Target, prefoldin subunit 4 from Osteoglossocephalai: MAATMKGPVAVEDVNVTFEDQQKINKFARNTSRMTELKNEIEAKKKTLQNLQDASDDLMMFDDDSLLIPYQIGDVFISHTQEETQEMLEAAKETLEQEVKGLEDRVSAIQQLLGDLKVQLYAKFGNNINLEADES

Starting antibody Fv: VH: EVQLVESGGGLVQPGGSLRLSCAASGFKFSVAKMNWVRQAPGKGLEWVGFIRFRLLGDTTEYSTSVKGRFTISRDNSKNTLYLQMNSLRAEDTAVYYCARQRSFYALAFWGQGTLVTVSS VL: DIQMTQSPSSLSASVGDRVTITCRASSSVSFLHWYQQKPGKAPKLLIYDASNLQSGVPSRFSGSGSGTDYTLTISSLQPEDFATYYCQQGNSSSLTFGQGTKLEIK

Folding the sequences together gives this model.
């Protein structure tokens, strides 16, 4: 949770309205969601690198008579080297598009968080902390 | 080892046409996404377009500066990438590079380029 | 269309200096790469996806950044590093290069 209220001079309920609490909660939820999306992006980028490494490894087995297991869900299907390379390159294209979609969602959340940060700091100043501890 | 060799550059008049070739070796050309990138004399790099491979329908994408005038194609039996340039303009004067794409839309392997000069 | 703006456009530095070049995108990008180009030669990929060192590239090169702001750093400049550097973003529709940063020997 990246949003906290602090400050011993705050007057009880008068200083934080229901609407203010809703903005603070929205900030916290979207901060957590952004972190989840960034983790998903990193995982997909690691998969992309693994697919590139697999493609590079297949250059060492230039023999189409060698069938290569390829996992689809819980099932392995054997393919020629050329078929496997085509499937790897197509999978890379799909993952690249998925990462782009996730980055677009992260960008939208970053804009939302920026807007909320301006509003909350304008009202609460040093009495609120909206900065991530370890980002 | 990956090698890309461009050819077909030369002097051409405005409104003319020219076809560039890029001969590829050292990798499986038929499954590679291939790009054309150009560089006008004394200027920076400008992406021209790319072509996908057969499983993805050999589809193409172009920069707005050349769309409708340039066509990228490939002949996998000859390991050759082509750039057909029509309706050439003076601003198309550049060294044209072919490049092989890797993951992340990075261009890991480049040819040495071929010069196209569009001049009266 | 995404525009990539590099800073500075040129700089002079001495062997041994630490050099930093920045690249700013007009909107958030997912895949950002750095290239080195010497006069009369084709560009060479240095860094892919912001921070990954391409095989065969010296470890004095590093990259960082995300979203719209990216940085290439050379930790201790060598004589062979004097060149023009380009950033590049890519997606399924297009690739876009920055205008370049020329690094000259002082």

The site is largely helical, with Lys45 to Gln52 on one stretch and the glutamate-rich Glu82 to Glu103 on another. Numbering is sequential along each chain, and residues without a chain label are the target's. All structures and binding effects here are computed, not measured.

## Design 1

Would a design with tryptophan in place of heavy-chain Tyr105 and valine in place of light-chain Phe31 bind less well than the starting one?

Yes, it is predicted to bind less well. Tryptophan still lies against Glu96 but loses tyrosine's hydrogen bond to it. The smaller valine keeps Lys45 but no longer reaches Glu96 or Val99. The starting antibody remains the working design.

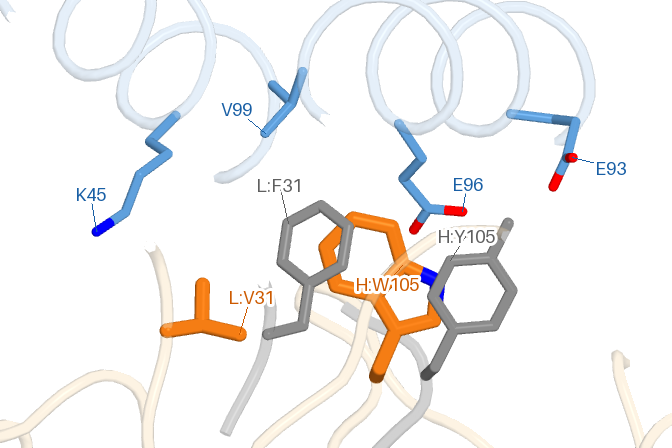
Heavy-chain Trp105 and light-chain Val31 near Lys45, Glu96 and Val99, with old side chains gray, new ones orange and target residues blue. In every panel, a dashed line is a polar contact in that particular model; the discussion ignores those that don't recur across predictions.

## Design 2

Do proline in place of heavy-chain Val31 and alanine in place of heavy-chain Ser103 make the association less stable?

No, the modelled association becomes more stable. Proline keeps valine's contacts with Gln85 and Glu86. Alanine gives up serine's side-chain hydrogen bonds to Gln52 and Lys92, keeps the backbone bond to Gln52, and nestles against Leu48 and Gln52. A methyl group may suit this partly nonpolar spot, though either swap could be responsible. Both enter the working design.

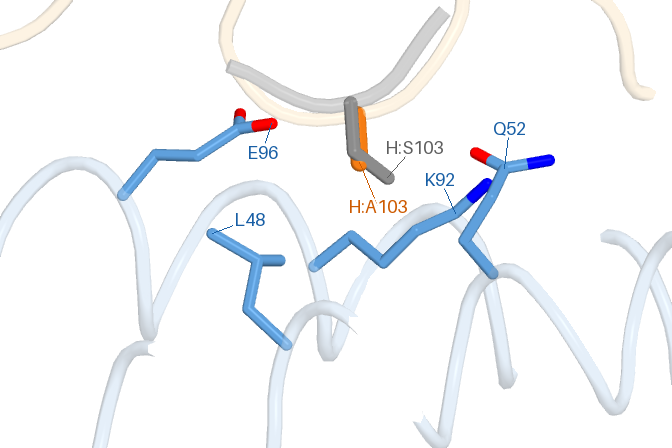
Alanine replacing heavy-chain Ser103 near Leu48, Gln52 and Lys92.

## Design 3

Weaker or stronger: asparagine in place of heavy-chain Phe53, with tyrosine in place of heavy-chain Arg102?

Much weaker, by prediction. The phenylalanine rested on Glu86, Glu89 and Ala90, and the arginine on Gln52. The antibody now docks differently, with asparagine hydrogen-bonding to Asp56 and tyrosine touching Met60. Neither swap is kept.

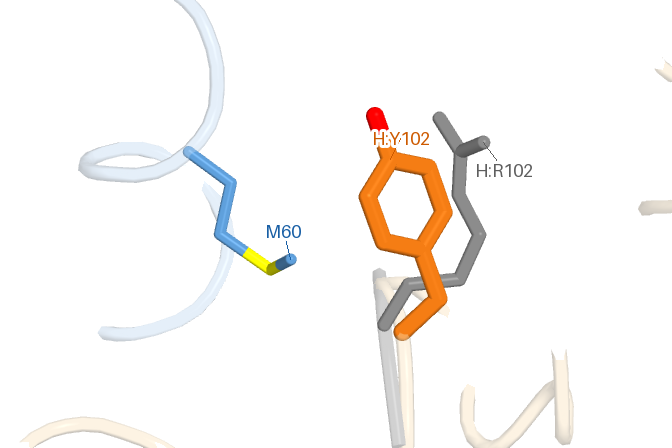
Tyrosine replacing heavy-chain Arg102 near Met60, with the old binder overlaid.

## Design 4

Do tyrosines in place of heavy-chain Phe53 and light-chain Phe31 impair binding?

Yes, predicted binding is badly impaired. Both new side chains hydrogen-bond to target backbone, the first at Glu89 and Ala90, the second at Glu96. However, heavy-chain Leu55 loses Met87, and heavy-chain Leu56 loses Ala90 and Glu93. The added bonds apparently cannot repay that lost packing, and the working design stands.

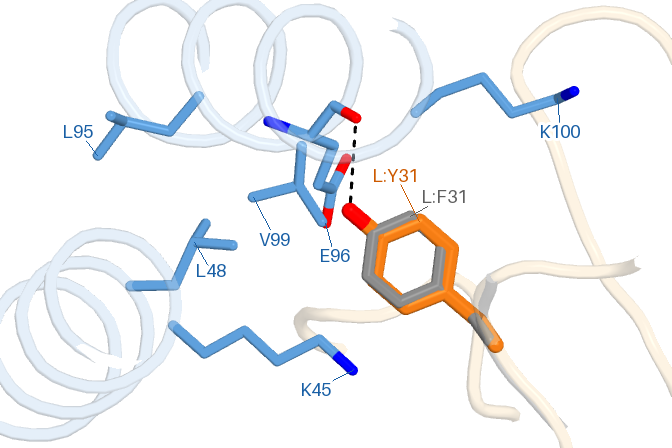
Tyrosine replacing light-chain Phe31 near Glu96 and Val99.

## Design 5

Is a colleague right that valine in place of heavy-chain Arg102 and isoleucine in place of heavy-chain Tyr105 give poorer binding?

Yes, far poorer in the prediction. No reliable pose emerges, so the new contacts are unknown. These shorter, nonpolar side chains might not reach Gln52 as arginine did, and cannot supply tyrosine's hydrogen bond to Glu96. Both swaps are dropped.

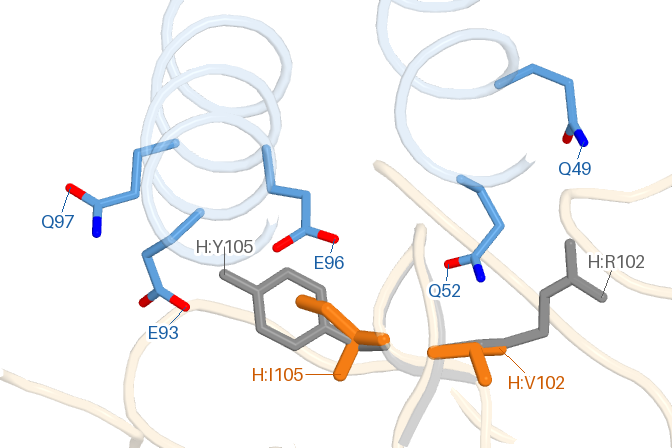
Heavy-chain Val102 and Ile105 overlaid on the earlier pose, near Gln52 and Glu96.

## Design 6

Would lysine in place of light-chain Ser30 and threonine in place of light-chain Tyr48 bind less well than the working design?

Yes, much less well, as modelled. The serine hydrogen-bonded to Glu103 and the framework tyrosine to Gln49. Losing these bonds may be the cause, but the complex is too uncertain to tell. The originals stay.

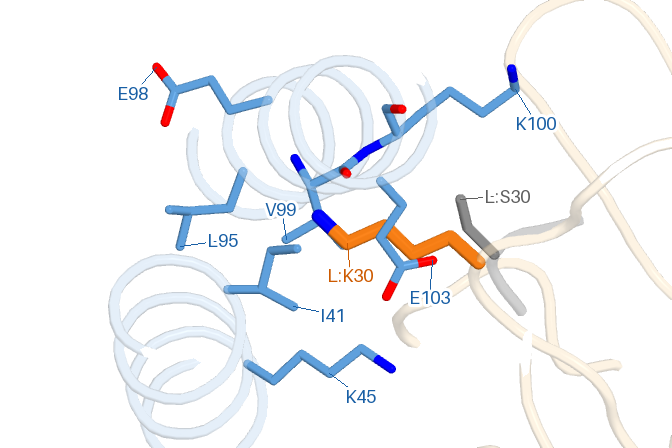
Light-chain Lys30 overlaid on the earlier pose, near Lys100 and Glu103.

## Design 7

Do valine in place of heavy-chain Phe27 and tyrosine in place of heavy-chain Asp58 destabilize the association?

No, its computed stability rises. Valine touches Met59 as phenylalanine did, and heavy-chain Phe109 joins it there, while heavy-chain Leu56 loses Ala90. Neither aspartate nor tyrosine makes steady target contact. Shedding a negative charge may help against this acidic target, but the contacts do not settle the cause. Both swaps join the working design.

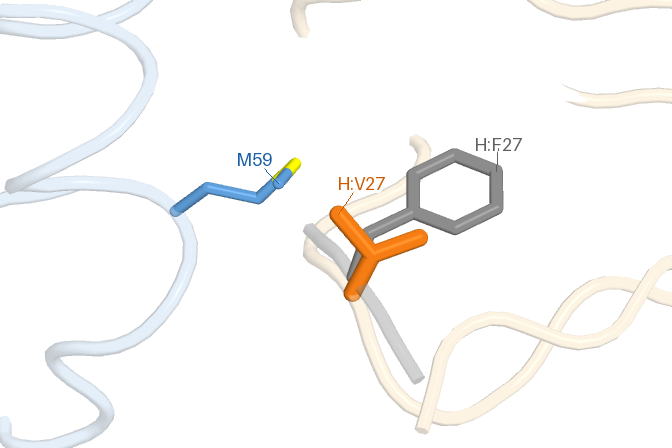
Valine replacing heavy-chain Phe27 beside Met59.

## Design 8

Weaker or stronger: arginine in place of heavy-chain Phe104, with glutamate in place of light-chain Ser30?

Far weaker in the model, with no dependable pose. The phenylalanine lay against Lys45 and Leu48, its backbone bonded to Glu96. Arginine would bring positive charge near Lys45, and glutamate could repel Glu103, serine's former partner. Neither is adopted.

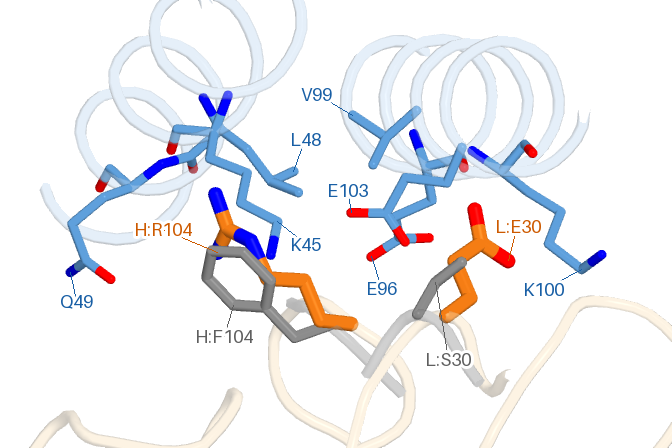
Heavy-chain Arg104 and light-chain Glu30 overlaid on the earlier pose, near Lys45, Leu48 and Glu103.

## Design 9

Is binding impaired by leucine in place of heavy-chain Phe53 and tyrosine in place of light-chain Phe31?

Yes, it is predicted to suffer. Leucine keeps Glu89 but trades Ala90 for Glu86, and tyrosine again adds a bond to the Glu96 backbone. Heavy-chain Phe109 loses Met59. Both designs with this tyrosine fare worse, which casts suspicion on it, though it is never tested alone. The working design is unchanged.

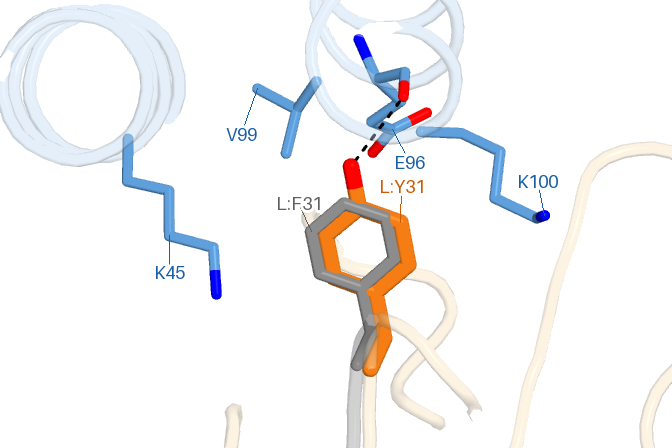
Tyrosine replacing light-chain Phe31 among Lys45, Glu96, Val99 and Lys100.

## Design 10

A colleague expects poorer binding with serine in place of heavy-chain Arg52 and valine in place of heavy-chain Phe53. Is that so?

No, predicted binding is comparable. The arginine's salt bridge to Glu93 disappears, and valine only grazes Glu89. Heavy-chain Tyr105 gains a hydrogen bond to Glu93 and heavy-chain Leu56 regains Ala90, perhaps compensating. The swaps are not carried forward.

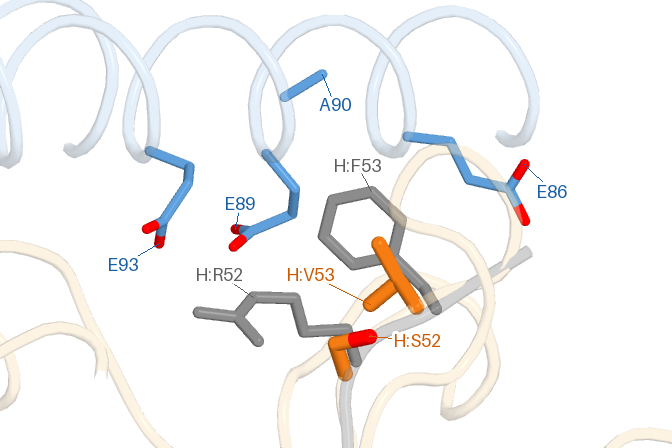
Heavy-chain Ser52 and Val53 near Glu89, Ala90 and Glu93.

## Design 11

Would asparagine in place of heavy-chain Pro31 and arginine in place of heavy-chain Phe104 bind less well?

Yes, predicted binding falls sharply, and the antibody cannot be placed with confidence. Proline's fit against Gln85 and Glu86 may matter, but this arginine has now accompanied two steep drops, suggesting that Lys45 and Leu48 favor the uncharged ring. Both swaps are discarded.

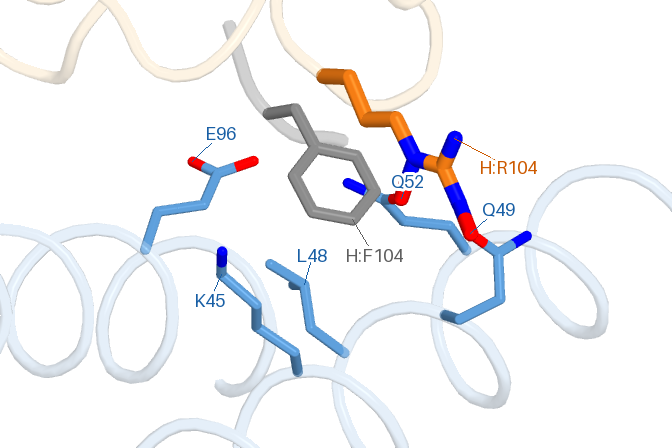
Arginine replacing heavy-chain Phe104 near Lys45 and Leu48.

## Design 12

Is the association less stable with tryptophan in place of heavy-chain Val27 and histidine in place of heavy-chain Ser30?

No, modelled stability is about the same. Tryptophan keeps the Met59 contact. Histidine still touches Glu82 but exchanges serine's hydrogen bond there for bonds to Gln85 and Glu86. Both positions seem to have room for larger residues, but the working design stays.

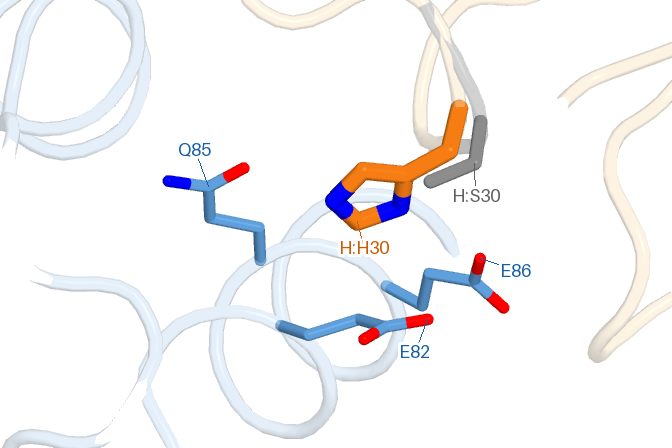
Histidine replacing heavy-chain Ser30 near Glu82, Gln85 and Glu86.

## Design 13

Weaker or stronger: leucine in place of heavy-chain Lys33, with valine in place of heavy-chain Arg102?

Much weaker, the computation says. Lysine's salt bridge to Glu93 is gone, as are arginine's bond to Gln49 and contact with Gln52. The pose changes, and neither nonpolar replacement steadily touches the target. Neither is retained.

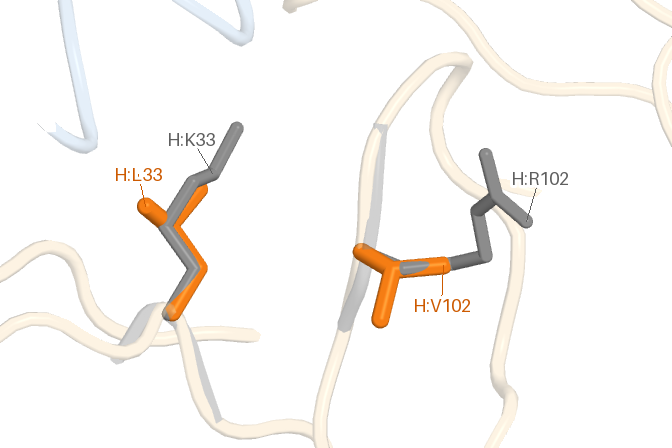
Leucine and valine replacing heavy-chain Lys33 and Arg102, with the old binder overlaid.

## Design 14

Do glutamate in place of heavy-chain Pro31 and tyrosine in place of heavy-chain Arg54 impair binding?

Yes, severely, according to the prediction. Arginine's salt bridge to Glu86 is lost, and an acid replaces the proline beside that same glutamate, plausibly causing repulsion. The antibody relocates, with glutamate brushing Lys46 and Asn50, and tyrosine just Asn50. Both are left out.

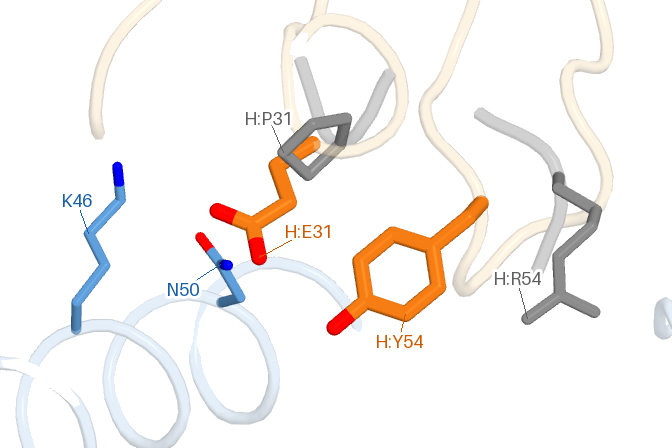
Heavy-chain Glu31 and Tyr54 near Lys46 and Asn50, with the old binder overlaid.

## What the target wants

Design 7 is the best overall, carrying heavy-chain Val27, Pro31, Tyr58 and Ala103. It is predicted to bind far better than the start, with moderate confidence in the interface.

Its sequence: VH: EVQLVESGGGLVQPGGSLRLSCAASGVKFSPAKMNWVRQAPGKGLEWVGFIRFRLLGYTTEYSTSVKGRFTISRDNSKNTLYLQMNSLRAEDTAVYYCARQRAFYALAFWGQGTLVTVSS VL: DIQMTQSPSSLSASVGDRVTITCRASSSVSFLHWYQQKPGKAPKLLIYDASNLQSGVPSRFSGSGSGTDYTLTISSLQPEDFATYYCQQGNSSSLTFGQGTKLEIK

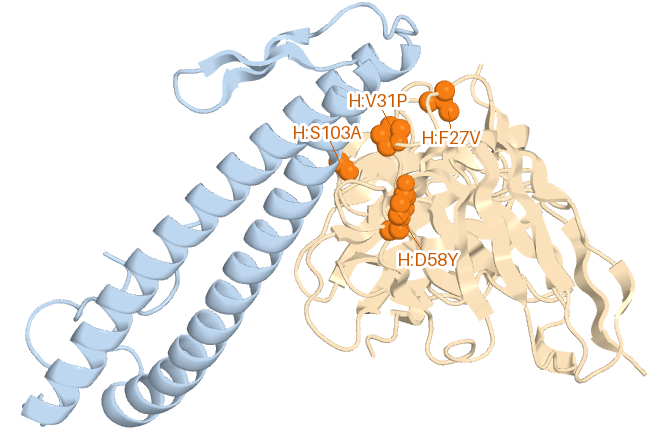
The final complex, target pale blue and binder pale orange, with changed side chains as orange spheres.

Swaps come in pairs, so individual preferences are inferences. The predictions favor positive charges facing the glutamates, with heavy-chain Lys33 at Glu93 and heavy-chain Arg54 at Glu86. They favor compact, nonpolar heavy-chain Pro31 and Ala103, and aromatic rings at heavy-chain Phe104 against Lys45 and Leu48, heavy-chain Tyr105 against Glu96, and light-chain Phe31 against Glu96 and Val99. Long, polar heavy-chain Arg102 suits Gln49 and Gln52, while the hydroxyl-bearing light-chain Tyr48 and Ser30 serve Gln49 and Glu103.

Heavy-chain positions 27, 30 and 52 look more forgiving, as does 53, although both polar replacements there accompany large losses. The predictions disfavor stripping positive charge broadly, placing acids beside the target's glutamates, and giving up nonpolar packing for extra hydrogen bonds.